The starting design is a 71-residue helical minibinder directed at an archaeal DUF35 domain-containing protein.

Starting design: DHRMLKARQLHLVAYFLFYGPSAASVRRAYDRFMRQYGAELSPEERRQVDEFAEEMRRNPDPATVEYYLAQ

Target: MGEVSRFWRESVHRYRLMGNQCGNCKRIFFPPRDVCPICHRESIGKMKEFTLSGNGTIESFSVVHDVPPAFTRQRPYIIAIIRLDDGPSVTGQIVDSDPGEVEMGKRVTSVFRRVAQEGESGIIEYGYKFVLA

The two are predicted to dock like this:
């Protein structure tokens, strides 16, 4: 059973589609894991950064029309599971498409989008989203 | 294969993202989801959605939610 690493919760890796690869079995993970869930002890110190391509296929999705006022401009909100060509599946928003254009099996690619600016401090948060390819 | 269940869990995750990472927010998201989809769930699907919602209530970190669904 794989657990979300503390590194993932405290890093920008999820914003850049940065996972890791086990140096022992070569499997690629996203989010990145502290220890390979297959190799366990033999992978300690062997998890290497891996930048995912962001290209993949829609595995499942949901179209959410019932959004709170803060999300009105993002209606309808399309959330999907994307199977990346590199192996891992990721969850992300599909943008720039009408809901009728979204189907299981369609190709997508990642884009980075400005998500929020943290208050008056000026910290800008970016994240990945997906568009039909 | 649980494609329909996965889509319903994604819908619940969207509500969770809208309402924020607190136990109260998870309850509100769950109630809204069950109002929309509750009658369509089989007993097994209901149990899995309930377990997922309980996990989110205990661990309301958005990264954990996204990771769980990507499995």
């Amino acid at each position: 059973m794989g657990e979300v690493s503390r590194f993932w919760r405290e890093s920008v890796h999820r914003y850049r589609l940065m996972g890791n690869q086990c140096g022992n079995c070569k499997r690629i993970f996203f989010p990145p894991r502290d220890v390979c869930p297959i190799c366990h002890r033999e992978s300690i110190g062997k998890m290497k950064e891996f930048t995912l391509s962001g290209n993949g296929t829609i595995e499942s999705f949901s179209v959410v029309h019932d959004v709170p006022p803060a999300f009105t401009r993002q209606r309808p909100y399309i959330i999907a599971i994307i199977r990346l060509d590199d192996g891992p599946s990721v969850t992300g928003q599909i943008v720039d498409s009408d809901p009728g254009e979204v189907e299981m099996g369609k190709r997508v690619t990642s884009v980075f989008r400005r998500v929020a600016q943290e208050g008056e401090s000026g910290i800008i948060e970016y994240g990945y989203k997906f568009v039909l390819a | 294969d649980h494609r329909m269940l996965k889509a319903r869990q994604l819908h619940l995750v969207a509500y969770f993202l809208f309402y924020g990472p607190s136990a109260a927010s998870v309850r509100r998201a769950y109630d809204r989801f069950m109002r929309q989809y509750g009658a369509e769930l089989s007993p097994e699907e209901r149990r899995q959605v309930d377990e997922f919602a309980e996990e989110m209530r205990r661990n309301p970190d958005p990264a954990t939610v996204e990771y769980y669904l990507a499995q």

The binder lays helix 1 across the target's strands, with L10, V13, A14 and F18 covering a largely nonpolar surface that includes target F61, V64, Y77, I79 and I81. From helix 2, R32 pairs with target D66, while helix 4 reaches target P31, R33 and V90. All structures and outcomes here are computational predictions, untested by experiment.

Each step mutates the baseline, the best design so far, and is compared with it.

## Step 1: L69E+A70Q

On binder helix 4, L69 grazes target I81 and T91, and A70 rests on V90. What does L69E+A70Q do?

Prediction: It underperforms in silico. The variant cannot be placed reliably on the target. Polar side chains may suit these partly nonpolar neighbours poorly, though either mutation could be responsible.

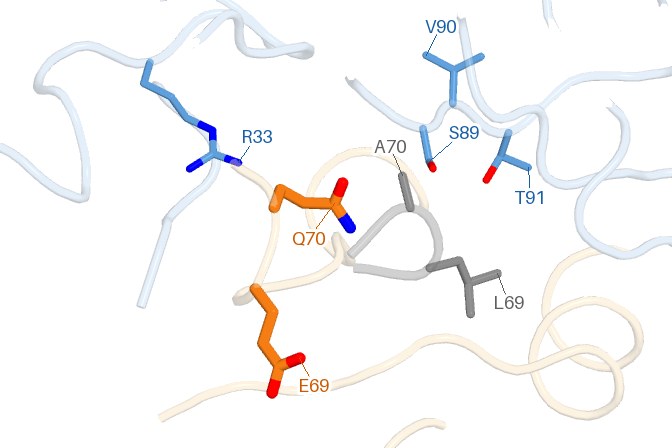
L69E+A70Q is overlaid on the earlier pose, with old side chains in gray, new ones in orange, and target R33, S89, V90 and T91 in blue. The close-ups each come from a single predicted structure, whose polar contacts are dashed; the discussion ignores those that don't recur across predictions.

## Step 2: L10Q+F18Y

On helix 1, L10 nestles among target S60, F61, I79, A80 and I81, while binder F18 meets target V64, V67, P68, F71 and Y77. How does L10Q+F18Y fare?

Prediction: The pair is expected to reduce affinity sharply. No dependable binding geometry emerges. Both mutations bring polar groups to greasy patches, where shedding water is probably costly.

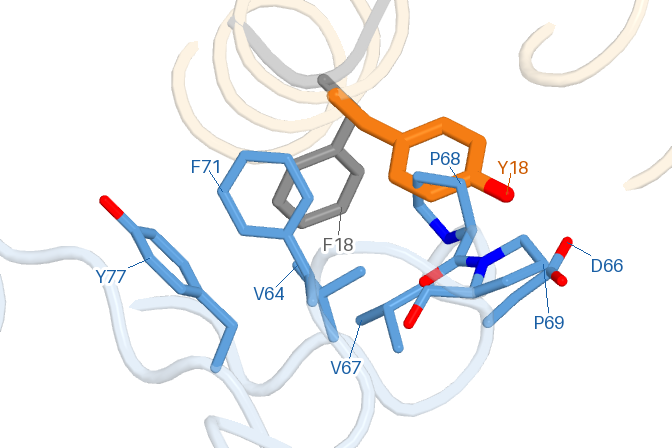
F18Y is overlaid on the earlier pose beside target V64, V67, P68, F71 and Y77.

## Step 3: V13W

V13 on helix 1 touches target I79. What follows from V13W?

Prediction: It outperforms in silico and becomes the baseline. W13 keeps the I79 contact. On helix 4, A63 gains target P31 and E66 hydrogen-bonds to target T91, while Y67 loses target V4. The larger ring may fill spare room and help seat the neighbouring helix.

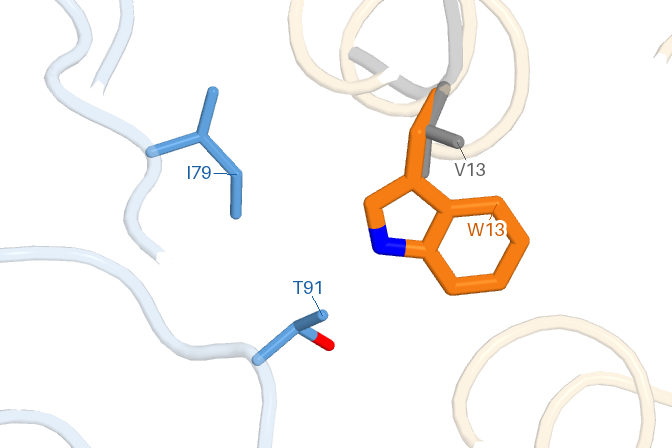
V13W is shown with target I79 and T91.

## Step 4: K6H+G20K

K6 on helix 1 lies against target I81, and binder loop residue G20 has no lasting contact. How does K6H+G20K compare?

Prediction: It underperforms badly in silico, and its placement is uncertain. Histidine may lack the reach of lysine's flexible carbon chain, or the loop may need glycine's backbone freedom.

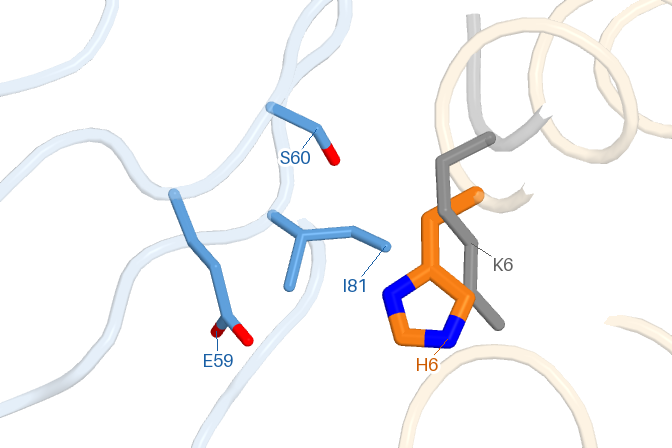
K6H appears beside target E59, S60 and I81.

## Step 5: F18M+A63E

Binder F18 covers target V64, V67, P68, F71 and Y77, and A63 on helix 4 touches target W8 and P31. What does F18M+A63E bring?

Prediction: The pair is expected to enhance affinity and is carried forward. M18 keeps all those partners except V64, and E63 keeps P31. Binder A14 now meets target I79, and binder Y15 hydrogen-bonds to the backbone of target D66. Flexible methionine may let helix 1 settle better, but its share cannot be separated from that of E63.

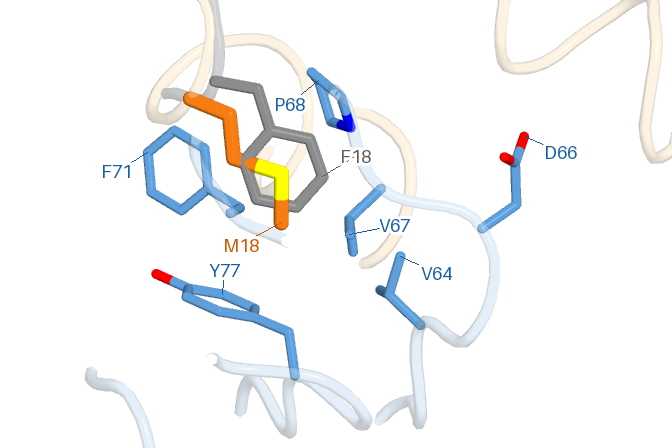
F18M is shown among target V64, V67, P68, F71 and Y77.

## Step 6: R3L+H11Y

On helix 1, R3 leans on target M104, while H11 hydrogen-bonds to target S62 and touches V64. What is the effect of R3L+H11Y?

Prediction: It is expected to reduce affinity greatly. No pose is trustworthy enough to show new contacts. Tyrosine may be too long to preserve the S62 bond, and losing R3 could also matter.

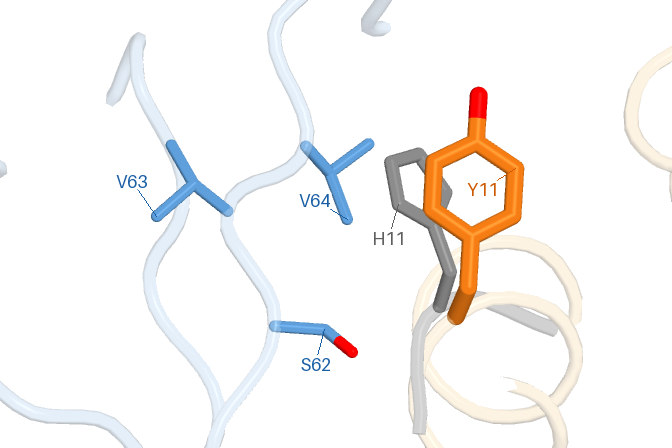
H11Y appears with target S62, V63 and V64.

## Step 7: R3E+A14L

Binder R3 contacts target M104, and A14, further along helix 1, sits against target Y77 and I79. How does R3E+A14L perform?

Prediction: In silico, it underperforms by a wide margin, with no well-defined pose. Leucine may crowd a space sized for alanine, although the charge reversal at position 3 is another candidate.

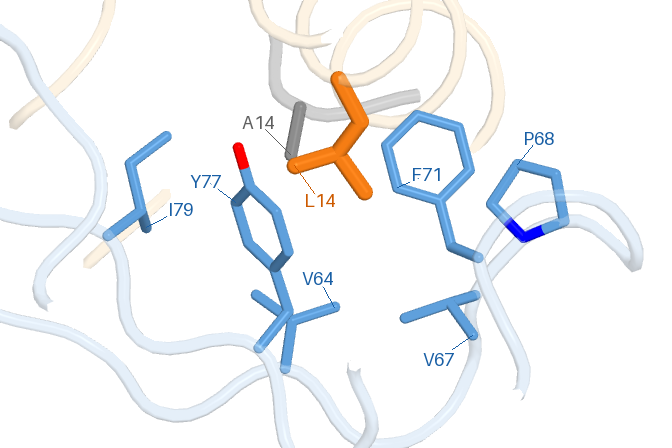
A14L is shown with target V64, V67, F71, Y77 and I79.

## Step 8: A14M+Y67N

Binder A14 faces target Y77 and I79, while Y67 on helix 4 now only brushes target R33. What happens with A14M+Y67N?

Prediction: This pair is expected to reduce affinity substantially. M14 retains both neighbours, but N67 finds no stable partner and the binder shifts, separating its L10 from target S60 and its Q36 from target D66. Extra bulk at position 14 may push helix 1 out of place, though Y67N could contribute.

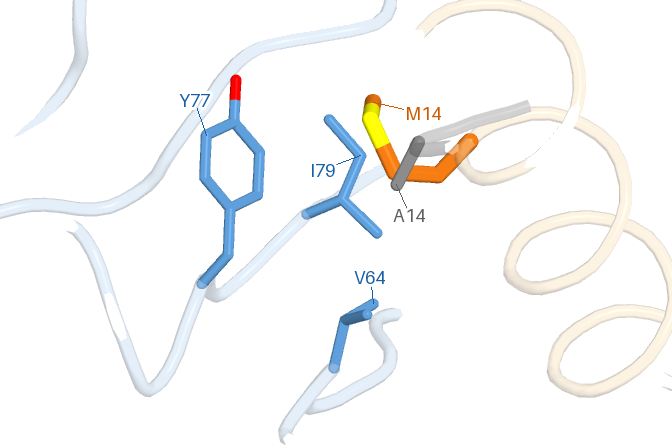
A14M appears beside target V64, Y77 and I79.

## Step 9: D61Y

In the current baseline, binder loop residue D61 lies near target E10, another negative charge. What does D61Y change?

Prediction: The variant underperforms in silico. Y61 only skims target R9. Binder E63 trades target P31 for V4 and W8, binder M18 gains target V64, and binder R32 loses target P68. The aspartate's attraction to R9, seen in the starting design, may outweigh any repulsion from E10.

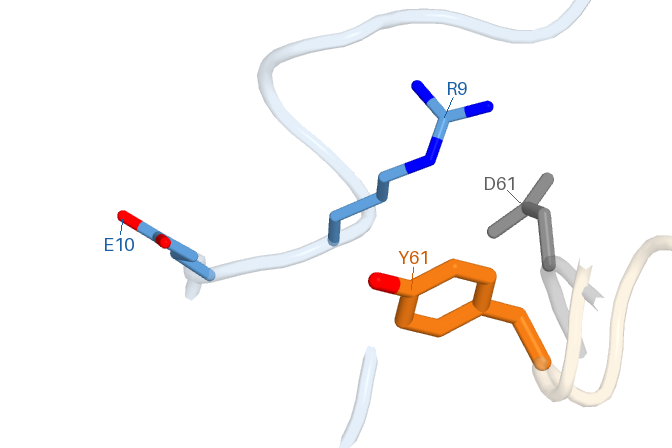
D61Y is shown with target R9 and E10.

## Step 10: D1S+M4R

Neither D1 at the binder's tip nor M4 on helix 1 consistently touches the target. How does D1S+M4R fare?

Prediction: It outperforms in silico and becomes the new baseline. S1 and R4 make no lasting contacts either, so the interface does not explain the gain.

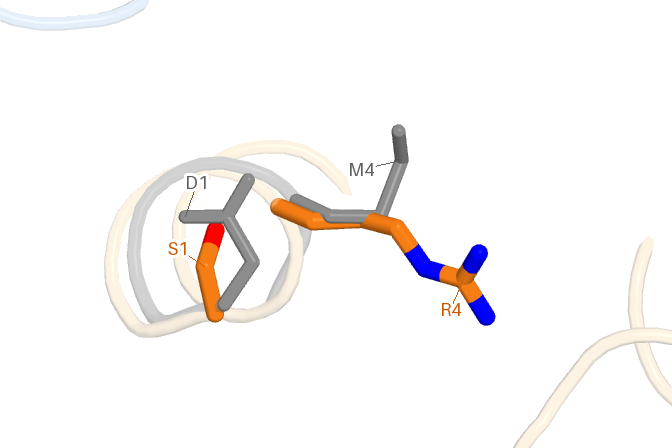
D1S+M4R is shown with no target residue close enough to draw.

## Step 11: W13V+R32E

Binder W13 touches target I79 and now hydrogen-bonds to T91. R32 on helix 2 forms a salt bridge with target D66, bonds to the V67 backbone and rests on P68. What comes of W13V+R32E?

Prediction: The combination is expected to reduce affinity. V13 keeps only I79, binder E66 rearranges its bonding to target T91, and binder Y15 loses target P68. E32 sits near the like charge of target D66. Both the smaller side chain and the repulsion plausibly cost something.

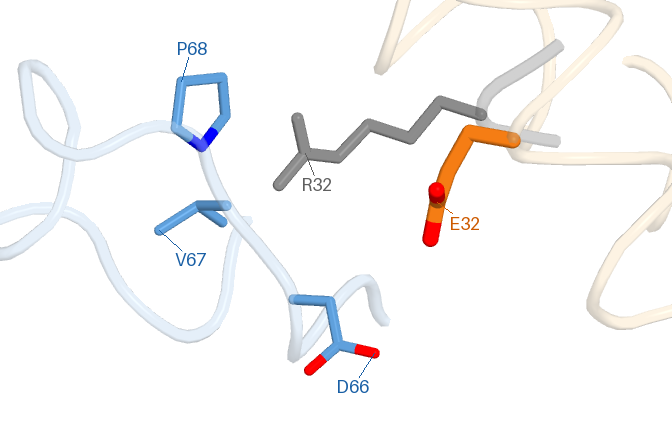
R32E appears with target D66, V67 and P68.

## Step 12: D61N

Binder D61 forms a salt bridge with target R9 in this baseline. How does D61N, similar in size but neutral, compare?

Prediction: It underperforms in silico. N61 lies against target F7 and the pose moves, bringing binder W13 and L17 onto target W8. Together with D61Y, this suggests that the negative charge is useful here.

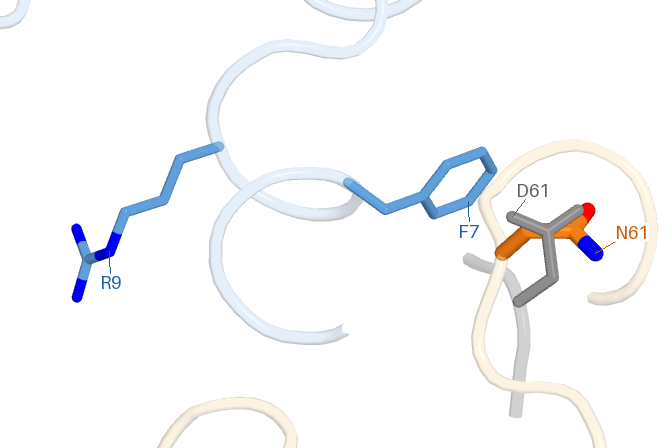
D61N is shown beside target F7 and R9.

## Step 13: K6F+S22D

Binder K6 rests on target I81, while binder loop residue S22 has no regular partner. What does K6F+S22D do?

Prediction: It is expected to reduce affinity markedly, and the binding geometry is unresolved. A rigid ring may fit poorly where lysine can bend, though S22D might also disturb the loop.

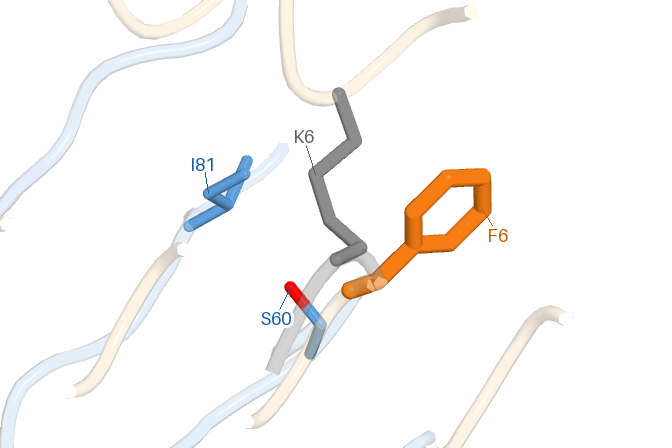
K6F appears with target S60 and I81.

## Step 14: A14M+Y15R

On helix 1, A14 meets target Y77 and I79. Its neighbour Y15 touches target V64 and P68 and hydrogen-bonds to the D66 backbone. What follows from A14M+Y15R?

Prediction: The variant underperforms severely in silico and cannot be positioned with confidence. Crowding at position 14 would fit the earlier results, but losing tyrosine's ring and hydroxyl could be equally important.

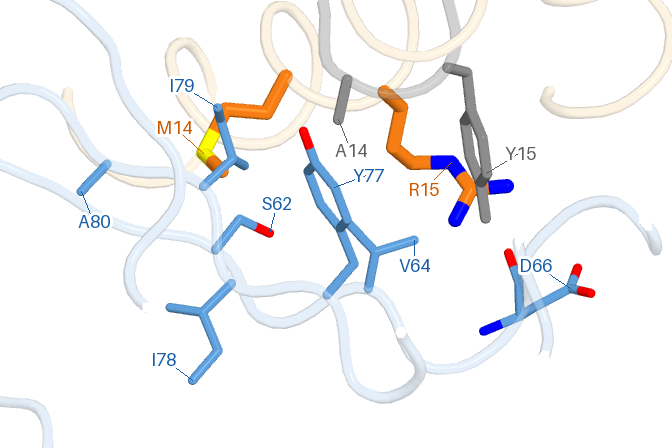
A14M+Y15R is overlaid on the earlier pose near target V64, D66, Y77 and I79.

## Step 15: A7V+Y15F

A7 on helix 1 lightly contacts target S60, F61 and S62, and binder Y15 engages target V64, P68 and the D66 backbone. How does A7V+Y15F perform?

Prediction: These small changes are expected to reduce affinity steeply. V7 grazes target F61 and S62, and F15 retains only V64. Without a hydroxyl, it cannot bond to the D66 backbone. That is a likely cost, although valine also suits helices less well than alanine.

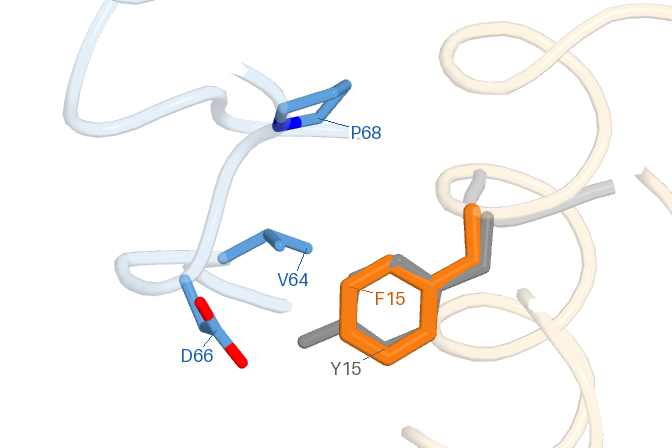
Y15F is shown with target V64, D66 and P68.

## Step 16: K6Q+L10W

Binder K6 touches target I81, and binder L10 occupies the patch formed by target S60, F61, I79, A80 and I81. What is the effect of K6Q+L10W?

Prediction: It underperforms heavily in silico. Q6 loses contact, while W10 keeps leucine's partners and adds target S62, but in a different binding pose. Tryptophan may be too large for the original arrangement, though its effect is not isolated.

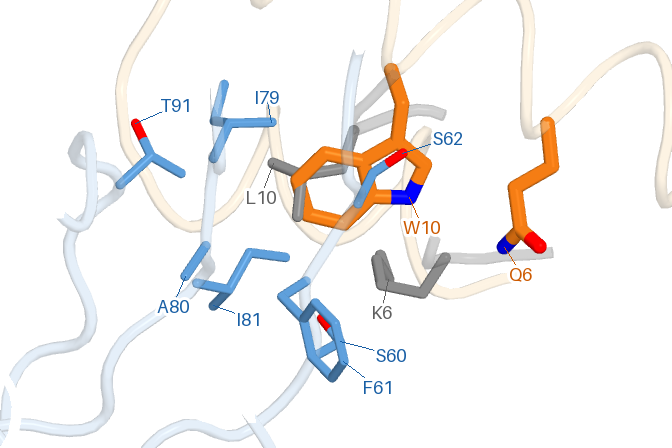
K6Q+L10W appears among target S60, F61, S62, I79, A80 and I81.

## Step 17: W13S+R32M

Binder W13 engages target I79 and T91, and binder R32 holds target D66, V67 and P68. How does W13S+R32M compare?

Prediction: The pair is expected to reduce affinity. S13 scarcely reaches I79, M32 has no persistent contact, and the binder shifts. Lost packing at one site and lost charge pairing at the other are both plausible causes.

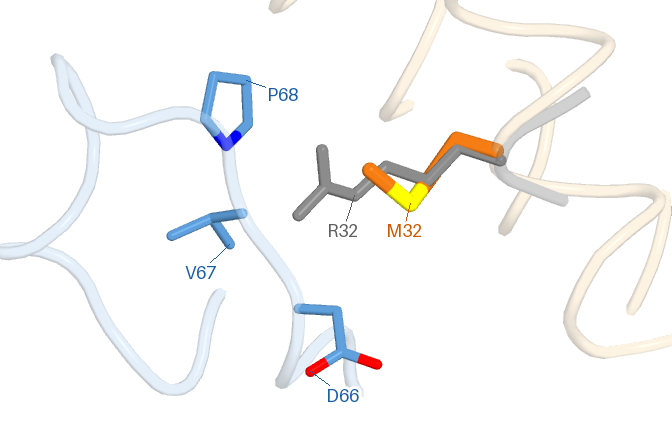
R32M is shown with target D66, V67 and P68.

## Step 18: R3M+K6N

Early in helix 1, R3 and K6 lie on target M104 and I81, respectively. What happens with R3M+K6N?

Prediction: In silico, it underperforms by a large margin. Neither new side chain holds a contact, and in the shifted pose binder L5 takes over target I81. The long, positive side chains may help position this end of the helix, though their separate roles are unknown.

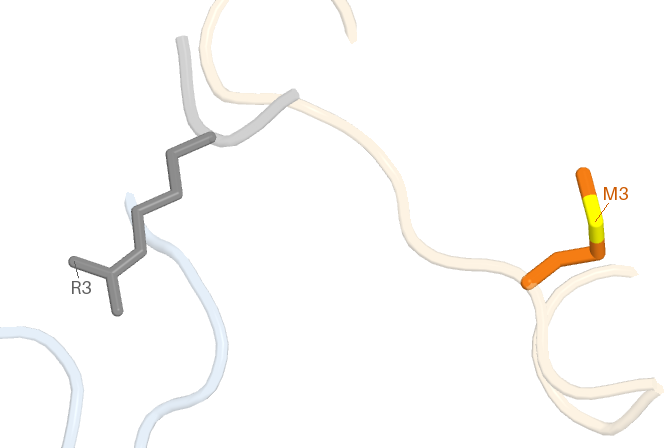
R3M is shown with the old binder overlaid on the new pose and no target residue near enough to draw.

## Step 19: R32E

Binder R32 pairs with target D66, bonds to the V67 backbone and touches P68. What does R32E do alone?

Prediction: It is expected to reduce affinity. E32 loses these interactions and places a negative charge beside target D66, while binder Y15 slips off target P68. The single mutation supports a preference for arginine here, consistent with both paired changes at this position.

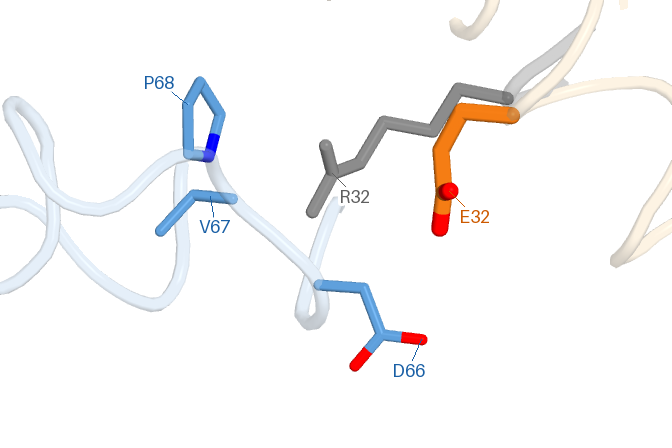
R32E appears beside target D66, V67 and P68.

## The resulting design

The best design is the baseline from step 10, which carries D1S+M4R+V13W+F18M+A63E and far outperforms the starting design in silico.

Final design: SHRRLKARQLHLWAYFLMYGPSAASVRRAYDRFMRQYGAELSPEERRQVDEFAEEMRRNPDPETVEYYLAQ

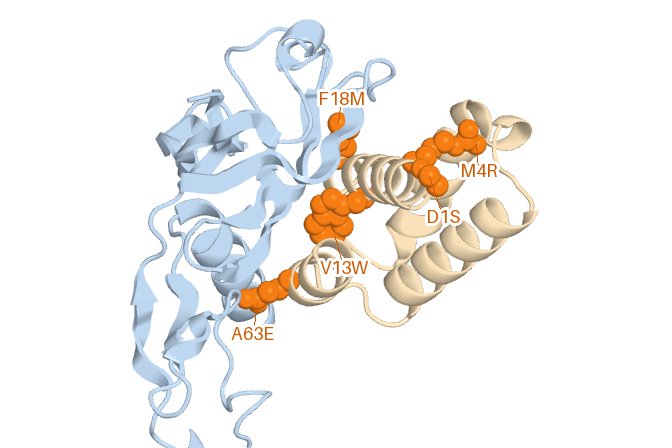
The final complex shows the target in pale blue and the binder in pale orange, with side chains that differ from the start as orange spheres.

## What this target wants

The predictions favor a helix whose side chains match the shape of the target's nonpolar strand surface. On the binder, that means leucine at 10, alanine at 14 and tryptophan at 13, where the ring covers target I79 and can hydrogen-bond to T91. V13W is the only gain traced to a single mutation. Methionine at 18 fits the patch around target F71 and Y77, though it arrives together with binder E63, which ends up against target H13 and P31.

Around this core, the predictions favor matched polar partners: arginine at binder 32 for target D66 and aspartate at binder 61 for target R9, both supported by single mutations. Paired mutations give weaker support for keeping binder H11 and Y15, which hydrogen-bond to target S62 and the D66 backbone, and binder R3 and K6, whose long side chains rest on target M104 and I81.

The predictions argue against a negative charge at binder 32 and against removing the one at 61. With less certainty about individual causes, they also disfavor added bulk at binder 14, a polar or oversized residue at 10, loss of the hydroxyl at 15, and polar replacements at 69 and 70.